# Reading a nanobody interface on the FAD assembly factor SdhE

The target is SdhE, an FAD assembly factor from Paracoccaceae; the sequence below may be one domain of it. Proteins of this family help attach the FAD cofactor to succinate dehydrogenase. The binder is a nanobody, a single antibody domain that reaches its target mainly through three loops, CDR1, CDR2 and CDR3.

Structures and rankings here were all computed; no laboratory binding measurement supports them, and whether any of these designs binds is unknown.

Target sequence: MDSVFATGVAAAAPEASDRLKRLRLRCWRRGTREMDLILGPYADGPLGELDPDALDEFERLIEAEDQDLYRWVSAQAAPPPDLAPAVLRIRAHLGVG

Starting nanobody: EVQLVESGGGLVQTGGSLRLSCTASGSIFSLPTMGWYRQVPGTQYELVAGITRKGSTNYEDSVKGRFTISRDNAKNTLYLQMNSLKPEDTGMYYCAGLIVSSLGLSWGQGTQVTVSS

The predicted pose of the binder on its target:
Amino acid sequence: MDSVFATGVAAAAPEASDRLKRLRLRCWRRGTREMDLILGPYADGPLGELDPDALDEFERLIEAEDQDLYRWVSAQAAPPPDLAPAVLRIRAHLGVG
Amino acid sequence: EVQLVESGGGLVQTGGSLRLSCTASGSIFSLPTMGWYRQVPGTQYELVAGITRKGSTNYEDSVKGRFTISRDNAKNTLYLQMNSLKPEDTGMYYCAGLIVSSLGLSWGQGTQVTVSS
């Protein structure tokens, strides 16, 4: 049993790469046209540079319905406080303040 | 506001090629992300290909290797080169661009692509 999980290091590296690939797919393939073109560029650029906590936050953010996510990113509604930093990063990338 | 007009659709045989164009009324450089969508009547729109201002591209799996999206900022034109066309590619094709100020889309009116067996 002892050697079994000393290898988590190797598994973590492939999982991190797969995670980013899956997130990029989820961003380009939202199905809501505005959100595809908003999130796609973000996933191709800044997403891969986020620290682990910011990436976790982003992943929680994109679990929201596209209707809500669009309203937050376009500043038509306030995001939940715990997701606000992720929304602000997307807005900054788009240049909308 | 940038207005988009598609052209280049038509009837083509299986295995054939078409080049779609999307001409903008202003600079497409102000559109950070553009894409081509398609729709078969009674279905949802499908993003066929997207392109960023820096030229990064994304393709729907069924068109990879056959379709190429490109943008020519000097001509304010977005293109979709469609090769090895299949009957499944039949549909109305729309050019779309993300408008930074509103985060809405500018859409064209569409151009029909019909691929015969």

Residues are numbered sequentially along each chain, not by an antibody scheme. The target site is mostly helical. Trp28, Leu37, Ile38, Pro41 and Leu94 give it an oily character, while Arg24, Arg33, Glu34, Asp36 and Asp44 bring charge. Tyr70, Ser74 and His93 add polar and aromatic surface, and Gln76, Gly95 and Val96 lie in loops.

Each round changed several binder residues at once. A variant that ranked better became the parent sequence for the next round; otherwise the parent stayed as it was.

## CDR3 against Leu37, Ile38 and Tyr70

The first round tested Y59N + L98R + L103M + L105T, and it ranked far worse than the parent sequence. In the parent, binder Leu98 packed on target Leu37 and Ile38, Leu103 covered Ile38, Val73, Ser74 and Leu94, and Leu105 sat against Arg33, Glu34 and Leu37. Tyr59, in CDR2, made a backbone hydrogen bond to Arg29. The variant gave no dependable placement, so its new contacts cannot be read. One likely problem is Arg98, which would bring a charge to an oily patch. The parent was kept.

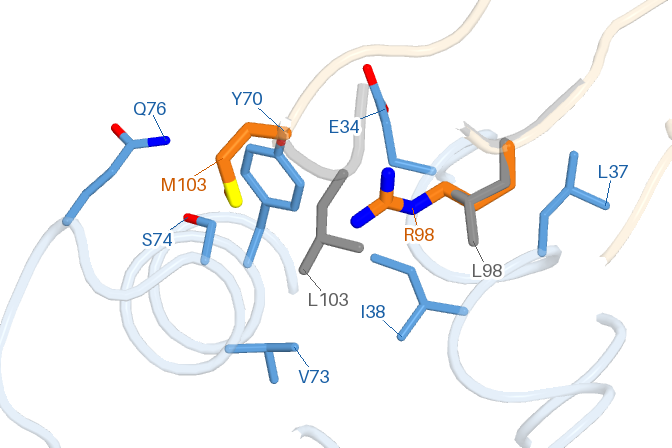
Binder edits L98R and L103M laid onto the earlier design's pose, with the old side chains gray, the new ones orange and target residues including Leu37, Ile38 and Tyr70 blue. Throughout, dashed lines are the polar contacts of just the one model drawn; the text follows the consensus of the predictions, so the two can differ.

The next round combined T52F + N58F + L98N + L103V. It too ranked far worse, and the parent sequence stood. Two of these edits were in CDR2, where Thr52 packed on target Trp28 and Pro41, and Asn58 packed on Trp28 and hydrogen-bonded to Arg29. The other two returned to the CDR3 leucines. Again the model did not settle on a trustworthy pose. Val103 is smaller than leucine, so it probably had less to offer the broad surface that Leu103 covered, but the four edits cannot be separated.

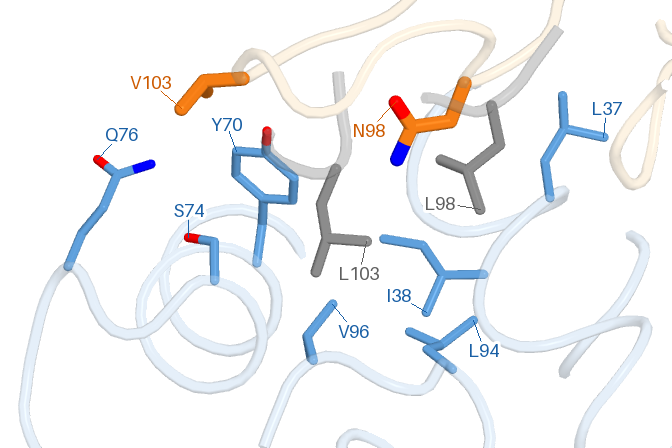
Binder edits L98N and L103V laid onto the earlier design's pose, near target Leu37, Ile38, Tyr70 and Leu94.

T33V + T52R + Y59D + L98F followed, and the modelled interaction became far weaker. Binder Thr33, in CDR1, had packed on target Trp28, Leu37 and Pro41 while its side chain hydrogen-bonded to the backbone of Leu37. Valine is close to threonine in size but has no hydroxyl, so the loss of that bond is a plausible part of the cost. With no reliable pose, the shares of Arg52, Asp59 and Phe98 stay unknown. The parent sequence did not change.

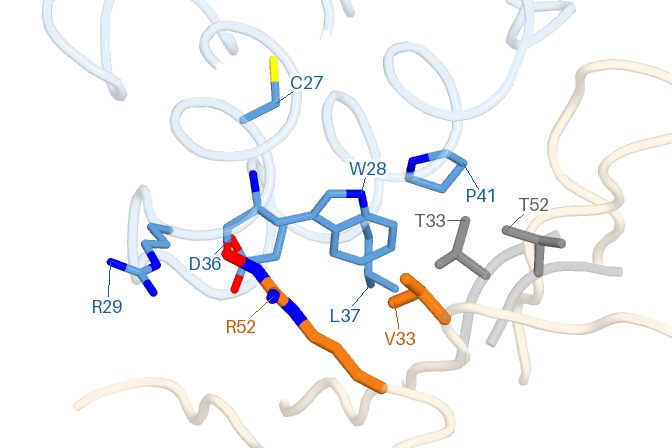
Binder edits T33V and T52R beside target Trp28, Leu37 and Pro41.

## The lightly touching CDR3 positions

A96R + S102T ranked worse, though not by the large margin of the earlier rounds. Both residues were at the fringe of the interface: binder Ala96 only grazed target Leu37, and Ser102 only grazed Tyr70. The model lost confidence in the placement once they changed. Arginine is far bulkier than alanine, which may have been hard to fit at a position with so little contact to begin with. The parent was retained.

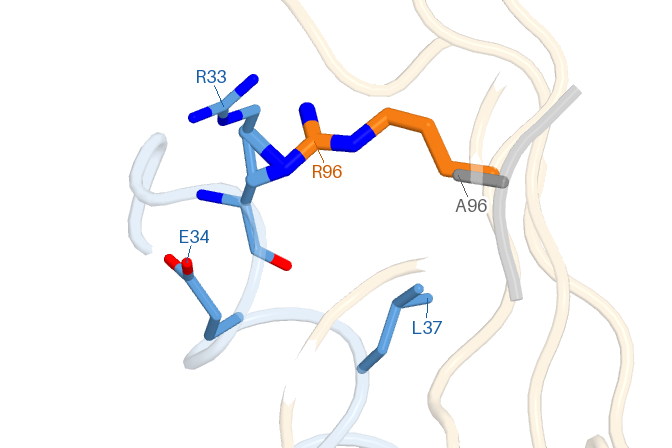
Binder edit A96R near target Arg33, Glu34 and Leu37.

N58Q + G104P ranked far worse. Binder Asn58 had its contacts with target Trp28 and Arg29, whereas Gly104 made only light contact with Glu34 and Tyr70. No firm pose emerged. Proline restricts the backbone much more than glycine does, so G104P may have disturbed the loop, but N58Q changed at the same time and could have contributed. The parent sequence carried on.

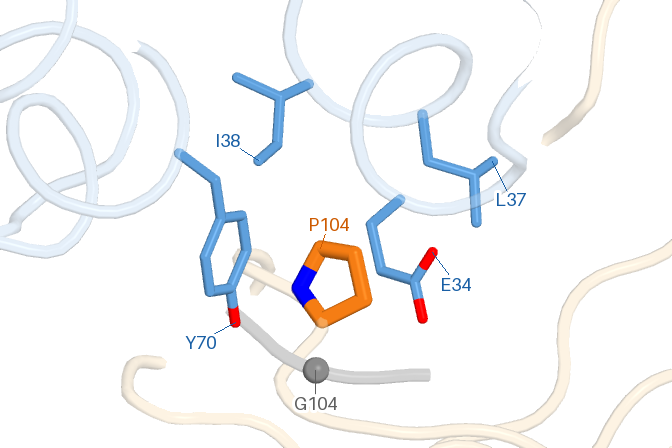
Binder edit G104P near target Glu34, Leu37, Ile38 and Tyr70.

## CDR1 beside Trp28 and Leu37

T33I + Y59W + L98P + G104D was another far worse result, leaving the parent in place. The edits touched all three loops: Thr33 on target Trp28, Leu37 and Pro41, Tyr59 with its backbone bond to Arg29, Leu98 on Leu37 and Ile38, and Gly104 near Glu34. The predicted complex had no dependable arrangement. Asp104 would place a negative charge near negatively charged Glu34, which probably did not help.

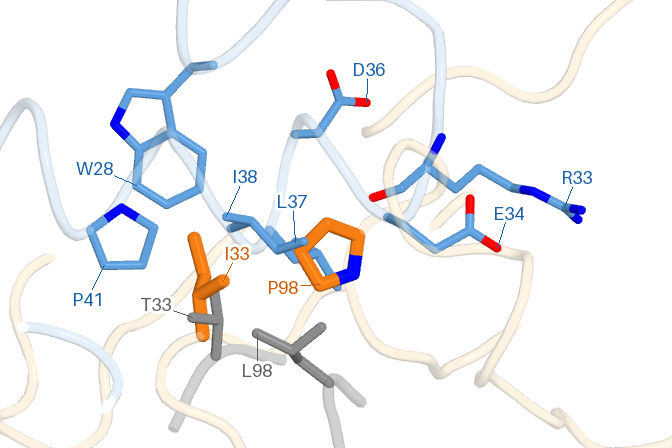
Binder edits T33I and L98P laid onto the earlier design's pose, around target Trp28, Leu37, Ile38 and Pro41.

With T33L + N58Y, the variant ranked far worse again. Leucine is oily, as this patch might seem to invite, yet like valine and isoleucine it cannot replace the side-chain hydrogen bond from Thr33 to the backbone of target Leu37. That may be why it did not suit the position. N58Y also replaced a residue that contacted Trp28 and Arg29, so the blame cannot be divided. No pose could be trusted, and the parent sequence remained.

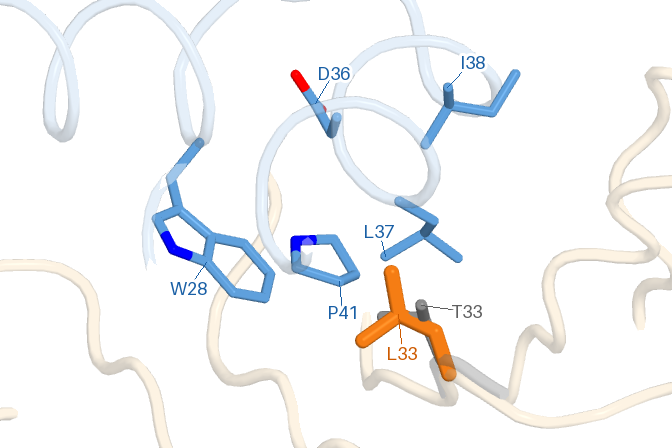
Binder edit T33L laid onto the earlier design's pose, near target Trp28, Leu37 and Pro41.

## CDR2 between Trp28 and His93

K54A + S56Y + N58A + V100L ranked better and became the new parent sequence. The binder shifted on the target. At position 56, in CDR2, serine's hydrogen bond to target Asp44 gave way to tyrosine packing on Pro46 and His93. Ala58 lost the bond to Arg29 but packed on Trp28, Gly40, Pro41 and Asp44. Lys54 had made no steady contact, and Ala54 now lightly touched the stretch from Ala92 to Gly95. In CDR3, Leu100 packed on Tyr70, Ser74 and Val96, with a backbone hydrogen bond to Tyr70.

Elsewhere, binder Pro32 gained Val96, Thr33 exchanged Trp28 and Pro41 for Leu94, and Leu47 gained Asp36 while losing its backbone bond to Arg29. The aromatic ring of Tyr56 seems a good match for Pro46 and His93, but the four edits arrived together and none can take the credit.

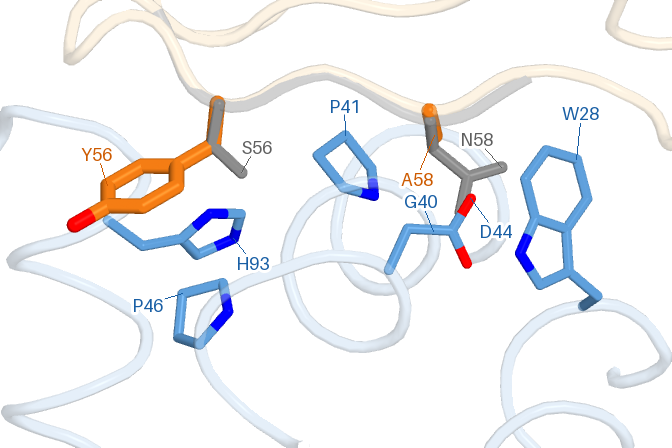
Binder edits S56Y and N58A, with the old binder laid onto the new pose, near target Trp28, Pro41, Asp44, Pro46 and His93.

## The CDR3 tip and the CDR2 edge

G35A + I99P + L100R + S102T ranked far worse than this new parent. Binder Gly35, in CDR1, merely brushed target Leu37. In CDR3, Ile99 and Ser102 each made a backbone hydrogen bond to Tyr70, and Leu100 packed on Tyr70, Ser74 and Val96. The variant had no convincing pose. Arg100 would swap an oily side chain for a charged one beside Val96, a likely mismatch, though three other edits came with it. The parent was unchanged.

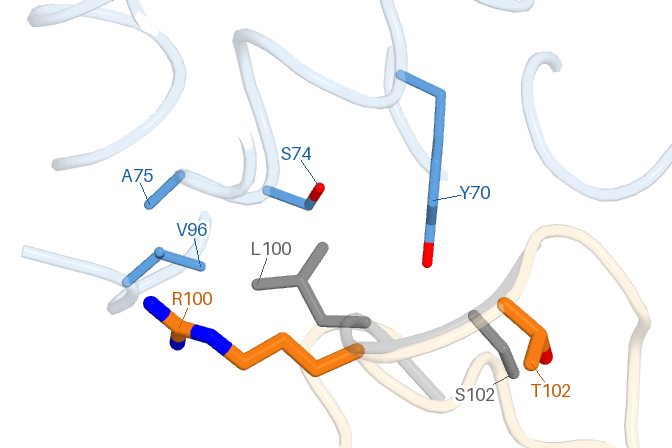
Binder edits L100R and S102T near target Tyr70, Ser74 and Val96.

A58D + Y59R also ranked far worse, so the parent sequence stayed. Binder Ala58 packed on target Trp28, Gly40, Pro41 and Asp44, while Tyr59 made slight contact with Trp28 and Asp44. Confidence in the placement disappeared. Asp58 would set one negative charge near another, at Asp44, and repulsion is a reasonable suspect. Arg59 carries the opposite charge, but any benefit from it did not rescue the pair.

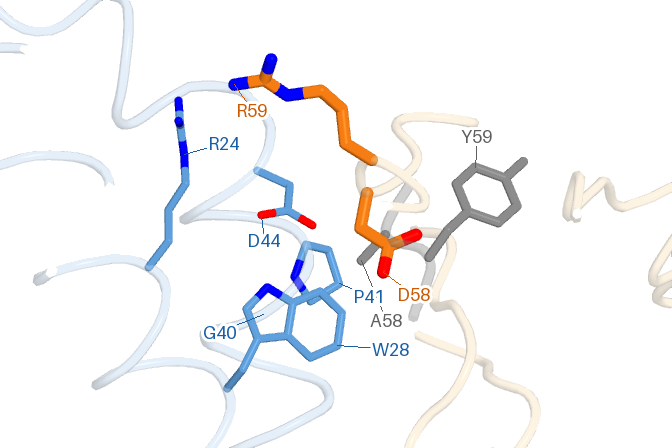
Binder edits A58D and Y59R near target Arg24, Trp28, Pro41 and Asp44.

L98K + G104R put two positive charges into CDR3, and the modelled interaction was far weaker. In the shifted pose, binder Leu98 packed on target Glu34, Ile38 and Tyr70, and Gly104 lightly touched Glu34. Nearby Glu34 might appear to welcome a positive charge, yet the predicted complex lost its definition. Lys98 was probably a poor substitute for leucine against Ile38. The parent held.

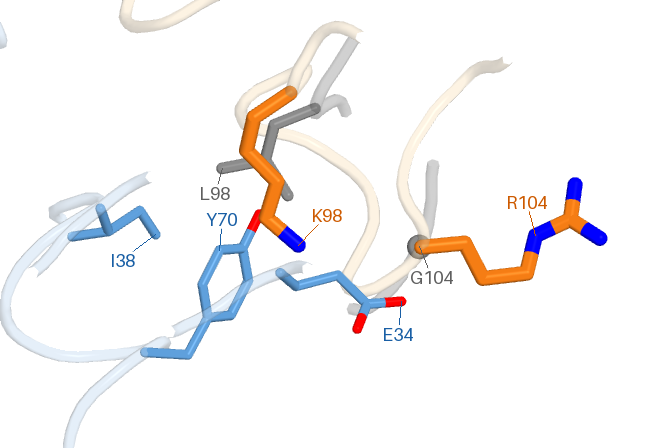
Binder edits L98K and G104R near target Glu34, Ile38 and Tyr70.

For G35R + Y56I the outcome was again far worse. Binder Gly35 sat close to target Leu37 with little contact, and Tyr56 packed on Pro46 and His93. Isoleucine is oily but has no aromatic ring, which may matter beside His93. Arg35 was also a very large replacement for glycine, and without a sound pose the two effects cannot be told apart. The parent sequence stayed the same.

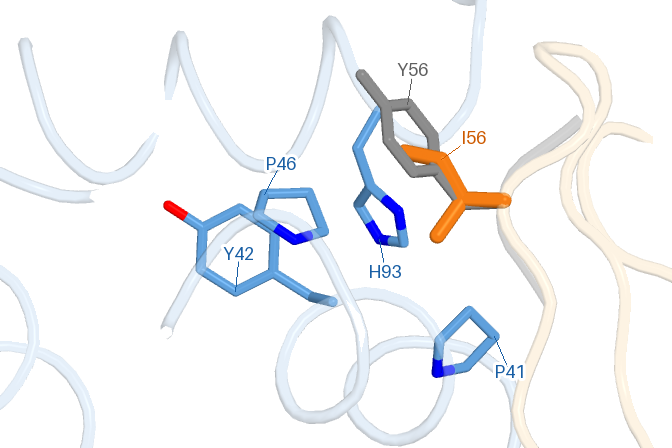
Binder edit Y56I laid onto the earlier design's pose, near target Pro41, Pro46 and His93.

## The CDR3 turn at Tyr70 and Gln76

I99V + S101L ranked worse, this time with a readable pose. Binder Ile99 had a backbone hydrogen bond to target Tyr70, and Ser101 had one to Gln76. Val99 only skimmed Tyr70, and Leu101 found no steady partner. Gly104 gained a backbone bond to Tyr70, but Thr33 lost its bond to the backbone of Leu37 and its packing on Leu94, and Arg53 lost its bond to the backbone of Gly95. The bulkier Leu101 may have disturbed the turn. The parent was kept.

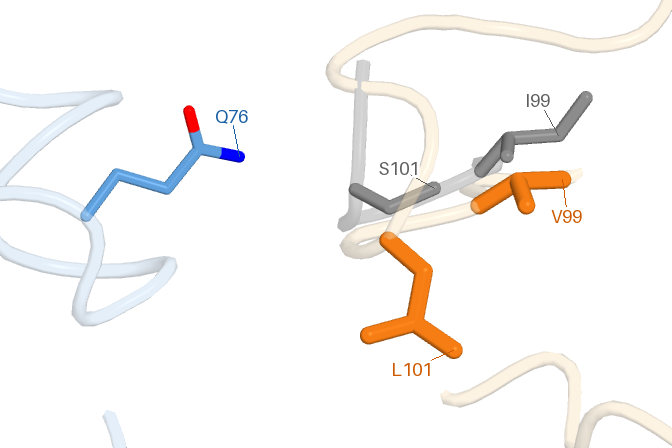
Binder edits I99V and S101L near target Gln76.

T52I + Y59W ranked worse as well. Binder Thr52 had packed on target Pro41, His93 and Leu94, with its side chain hydrogen-bonded to the backbone of His93. Ile52 kept Pro41 and His93 but lost Leu94 and the hydrogen bond, as expected for a side chain without a hydroxyl. Trp59 touched Trp28 and Asp44 as lightly as tyrosine had. Tyr56 gained Gly45, Gly104 gained a backbone bond to Tyr70, and Lys64 no longer sat near like-charged Arg24, but Leu100 lost both its backbone bond to Tyr70 and its packing there. The parent sequence remained.

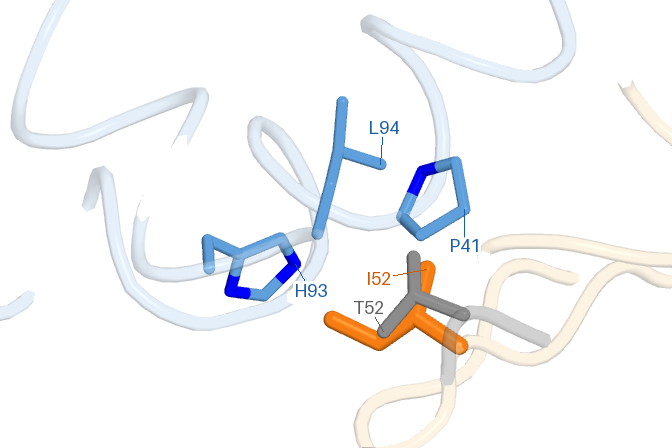
Binder edit T52I near target Pro41, His93 and Leu94.

Y56D + L105A ranked far worse, with no reliable pose. Binder Tyr56 packed on target Pro46 and His93, and Leu105 on Arg33 and Glu34. Both replacements were smaller, and Asp56 also lacked the ring, so the likely common cost was lost packing surface. Which edit mattered more is unclear. The parent did not move.

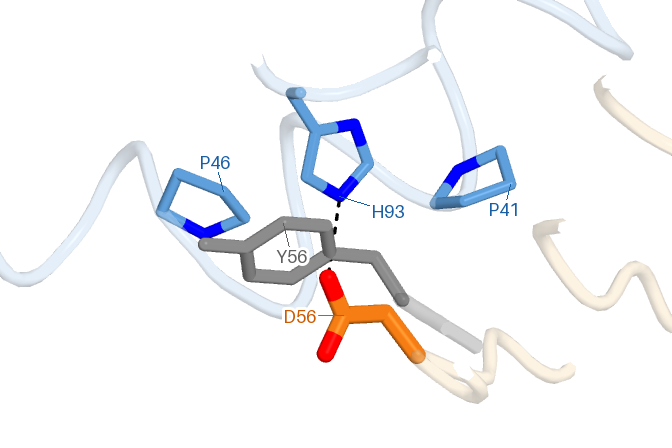
Binder edit Y56D near target Pro41, Pro46 and His93.

I99A + S101G ranked better and became the new parent sequence. Binder Ala99 made only light contact with target Tyr70, while Gly101 exchanged its backbone bond to Gln76 for one to Tyr70. Leu100 lost its backbone bond to and packing on Tyr70, and Leu103 lost its packing there too. The listed contacts therefore do not explain the gain. Smaller side chains may have let the turn settle more easily, but that is only an inference.

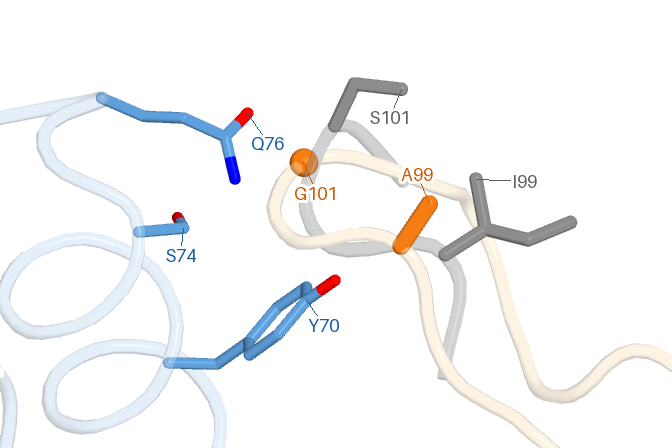
Binder edits I99A and S101G near target Tyr70, Ser74 and Gln76.

## Around Glu34, Asp44 and His93

Y59T + L103F ranked better and was carried forward. Binder Tyr59 had made backbone hydrogen bonds to target Arg24 and Asp44; Thr59 kept only the one to Asp44. In CDR3, Leu103 had barely reached Glu34, whereas Phe103 packed on both Glu34 and Tyr70. The larger aromatic side chain probably suited the space beside Tyr70, although the round does not isolate it from Y59T.

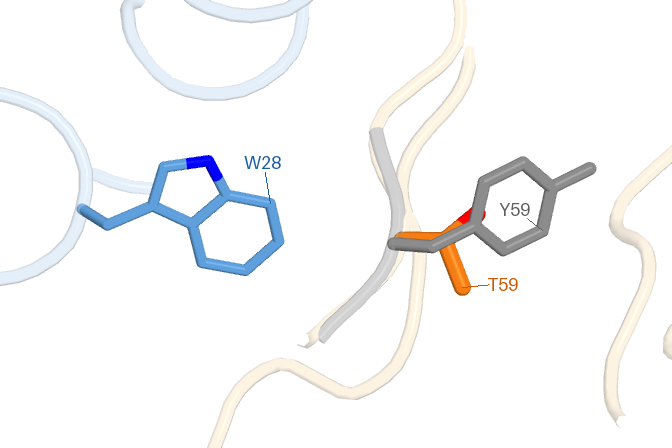
Binder edit Y59T near target Trp28.

A54T + L98H ranked far worse than that parent sequence, even though several contacts looked favorable. Thr54 gained a side-chain hydrogen bond to the backbone of target His93. His98 kept Glu34, Ile38 and Tyr70 and added a hydrogen bond to Tyr70. Binder Thr33 and Thr52 both lost their packing on Leu94, but this seems too little to account for so large a drop. The contacts leave the result largely unexplained, and the parent stayed.

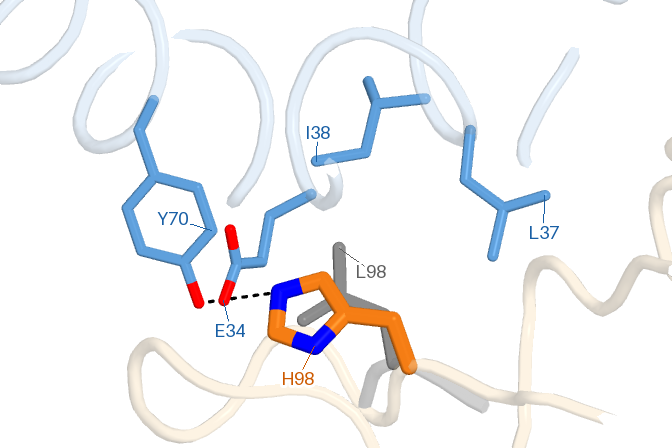
Binder edit L98H near target Glu34, Leu37, Ile38 and Tyr70.

G35A + T52E ranked far worse and yielded no dependable pose. Binder Gly35 lightly touched target Leu37, while Thr52 packed on Pro41, His93 and Leu94 and hydrogen-bonded to the backbone of His93. Glu52 would bring a negative charge to a largely oily spot, a probable mismatch. The small change at Gly35 cannot be cleared of blame. The parent sequence was not replaced.

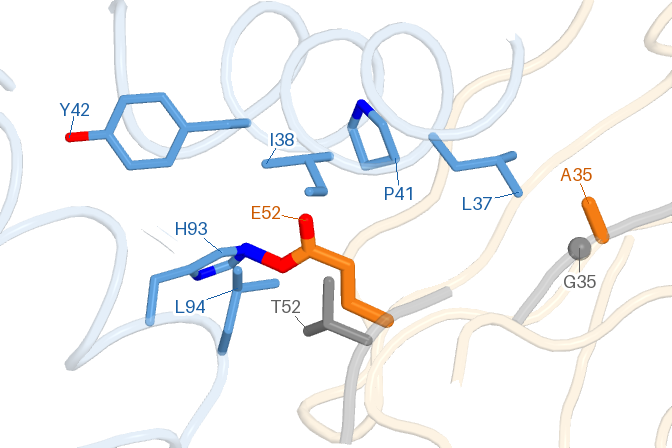
Binder edits G35A and T52E near target Leu37, Pro41, His93 and Leu94.

## The best design overall

The overall best was the parent sequence from the Y59T + L103F round. It differs from the start by K54A + S56Y + N58A + Y59T + I99A + V100L + S101G + L103F, and it ranked far better, with a confidently predicted interface.

Final nanobody: EVQLVESGGGLVQTGGSLRLSCTASGSIFSLPTMGWYRQVPGTQYELVAGITRAGYTATEDSVKGRFTISRDNAKNTLYLQMNSLKPEDTGMYYCAGLALGSFGLSWGQGTQVTVSS

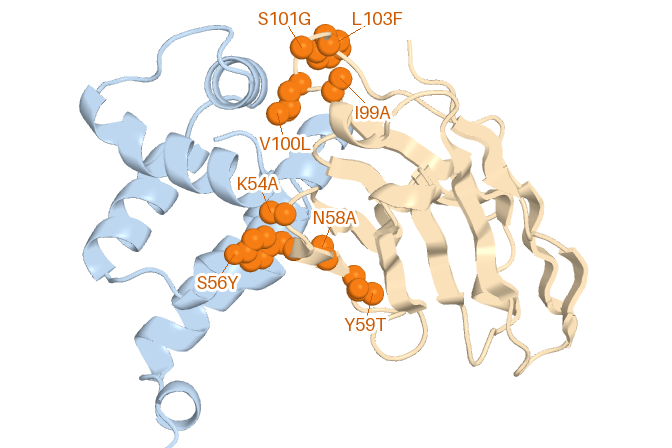
The whole final complex, with the target pale blue, the binder pale orange and the side chains that differ from the start shown as orange spheres.

## What this target wants from a binder

The predictions favor an oily CDR3 surface. Leu98 packs on target Glu34, Ile38 and Tyr70, and no replacement tried there ranked better, whether charged, polar, aromatic or proline. Leu100 suits Ile38, Tyr70, Ser74 and Val96, and Leu105 covers Arg33 and Glu34. At position 103, phenylalanine is favored beside Glu34 and Tyr70. Small residues at 99 and 101 came with a gain, while valine and leucine there came with a loss.

In CDR1 and CDR2, threonine does two jobs. Thr33 and Thr52 pack on the target and hydrogen-bond through their side chains to the backbones of Leu37 and His93. Oily replacements at both positions ranked worse, as did charged ones at 52. Tyr56 provides an aromatic surface for Pro46 and His93, and small Ala58 fits among Trp28, Gly40, Pro41 and Asp44. Position 59 acts through its backbone, bonding to Asp44, and threonine is the favored choice so far.

Framework residues help hold the edge: Tyr37, Tyr45 and Trp107 pack on Arg33, Leu47 on Trp28, Asp36 and Leu37, and Asp61 forms a salt bridge with Arg24. Lys64 sits near that same arginine with a like charge, a possible weak spot that no round tested.

The predictions advise against charge at 52, 58, 98 and 100, and against replacing Gly35 or Gly104, where every substitution tried ranked far worse. These lessons carry doubt, because every round combined edits and none was tested alone. Single edits at 56, 98 and 103 would be a useful way to separate their effects.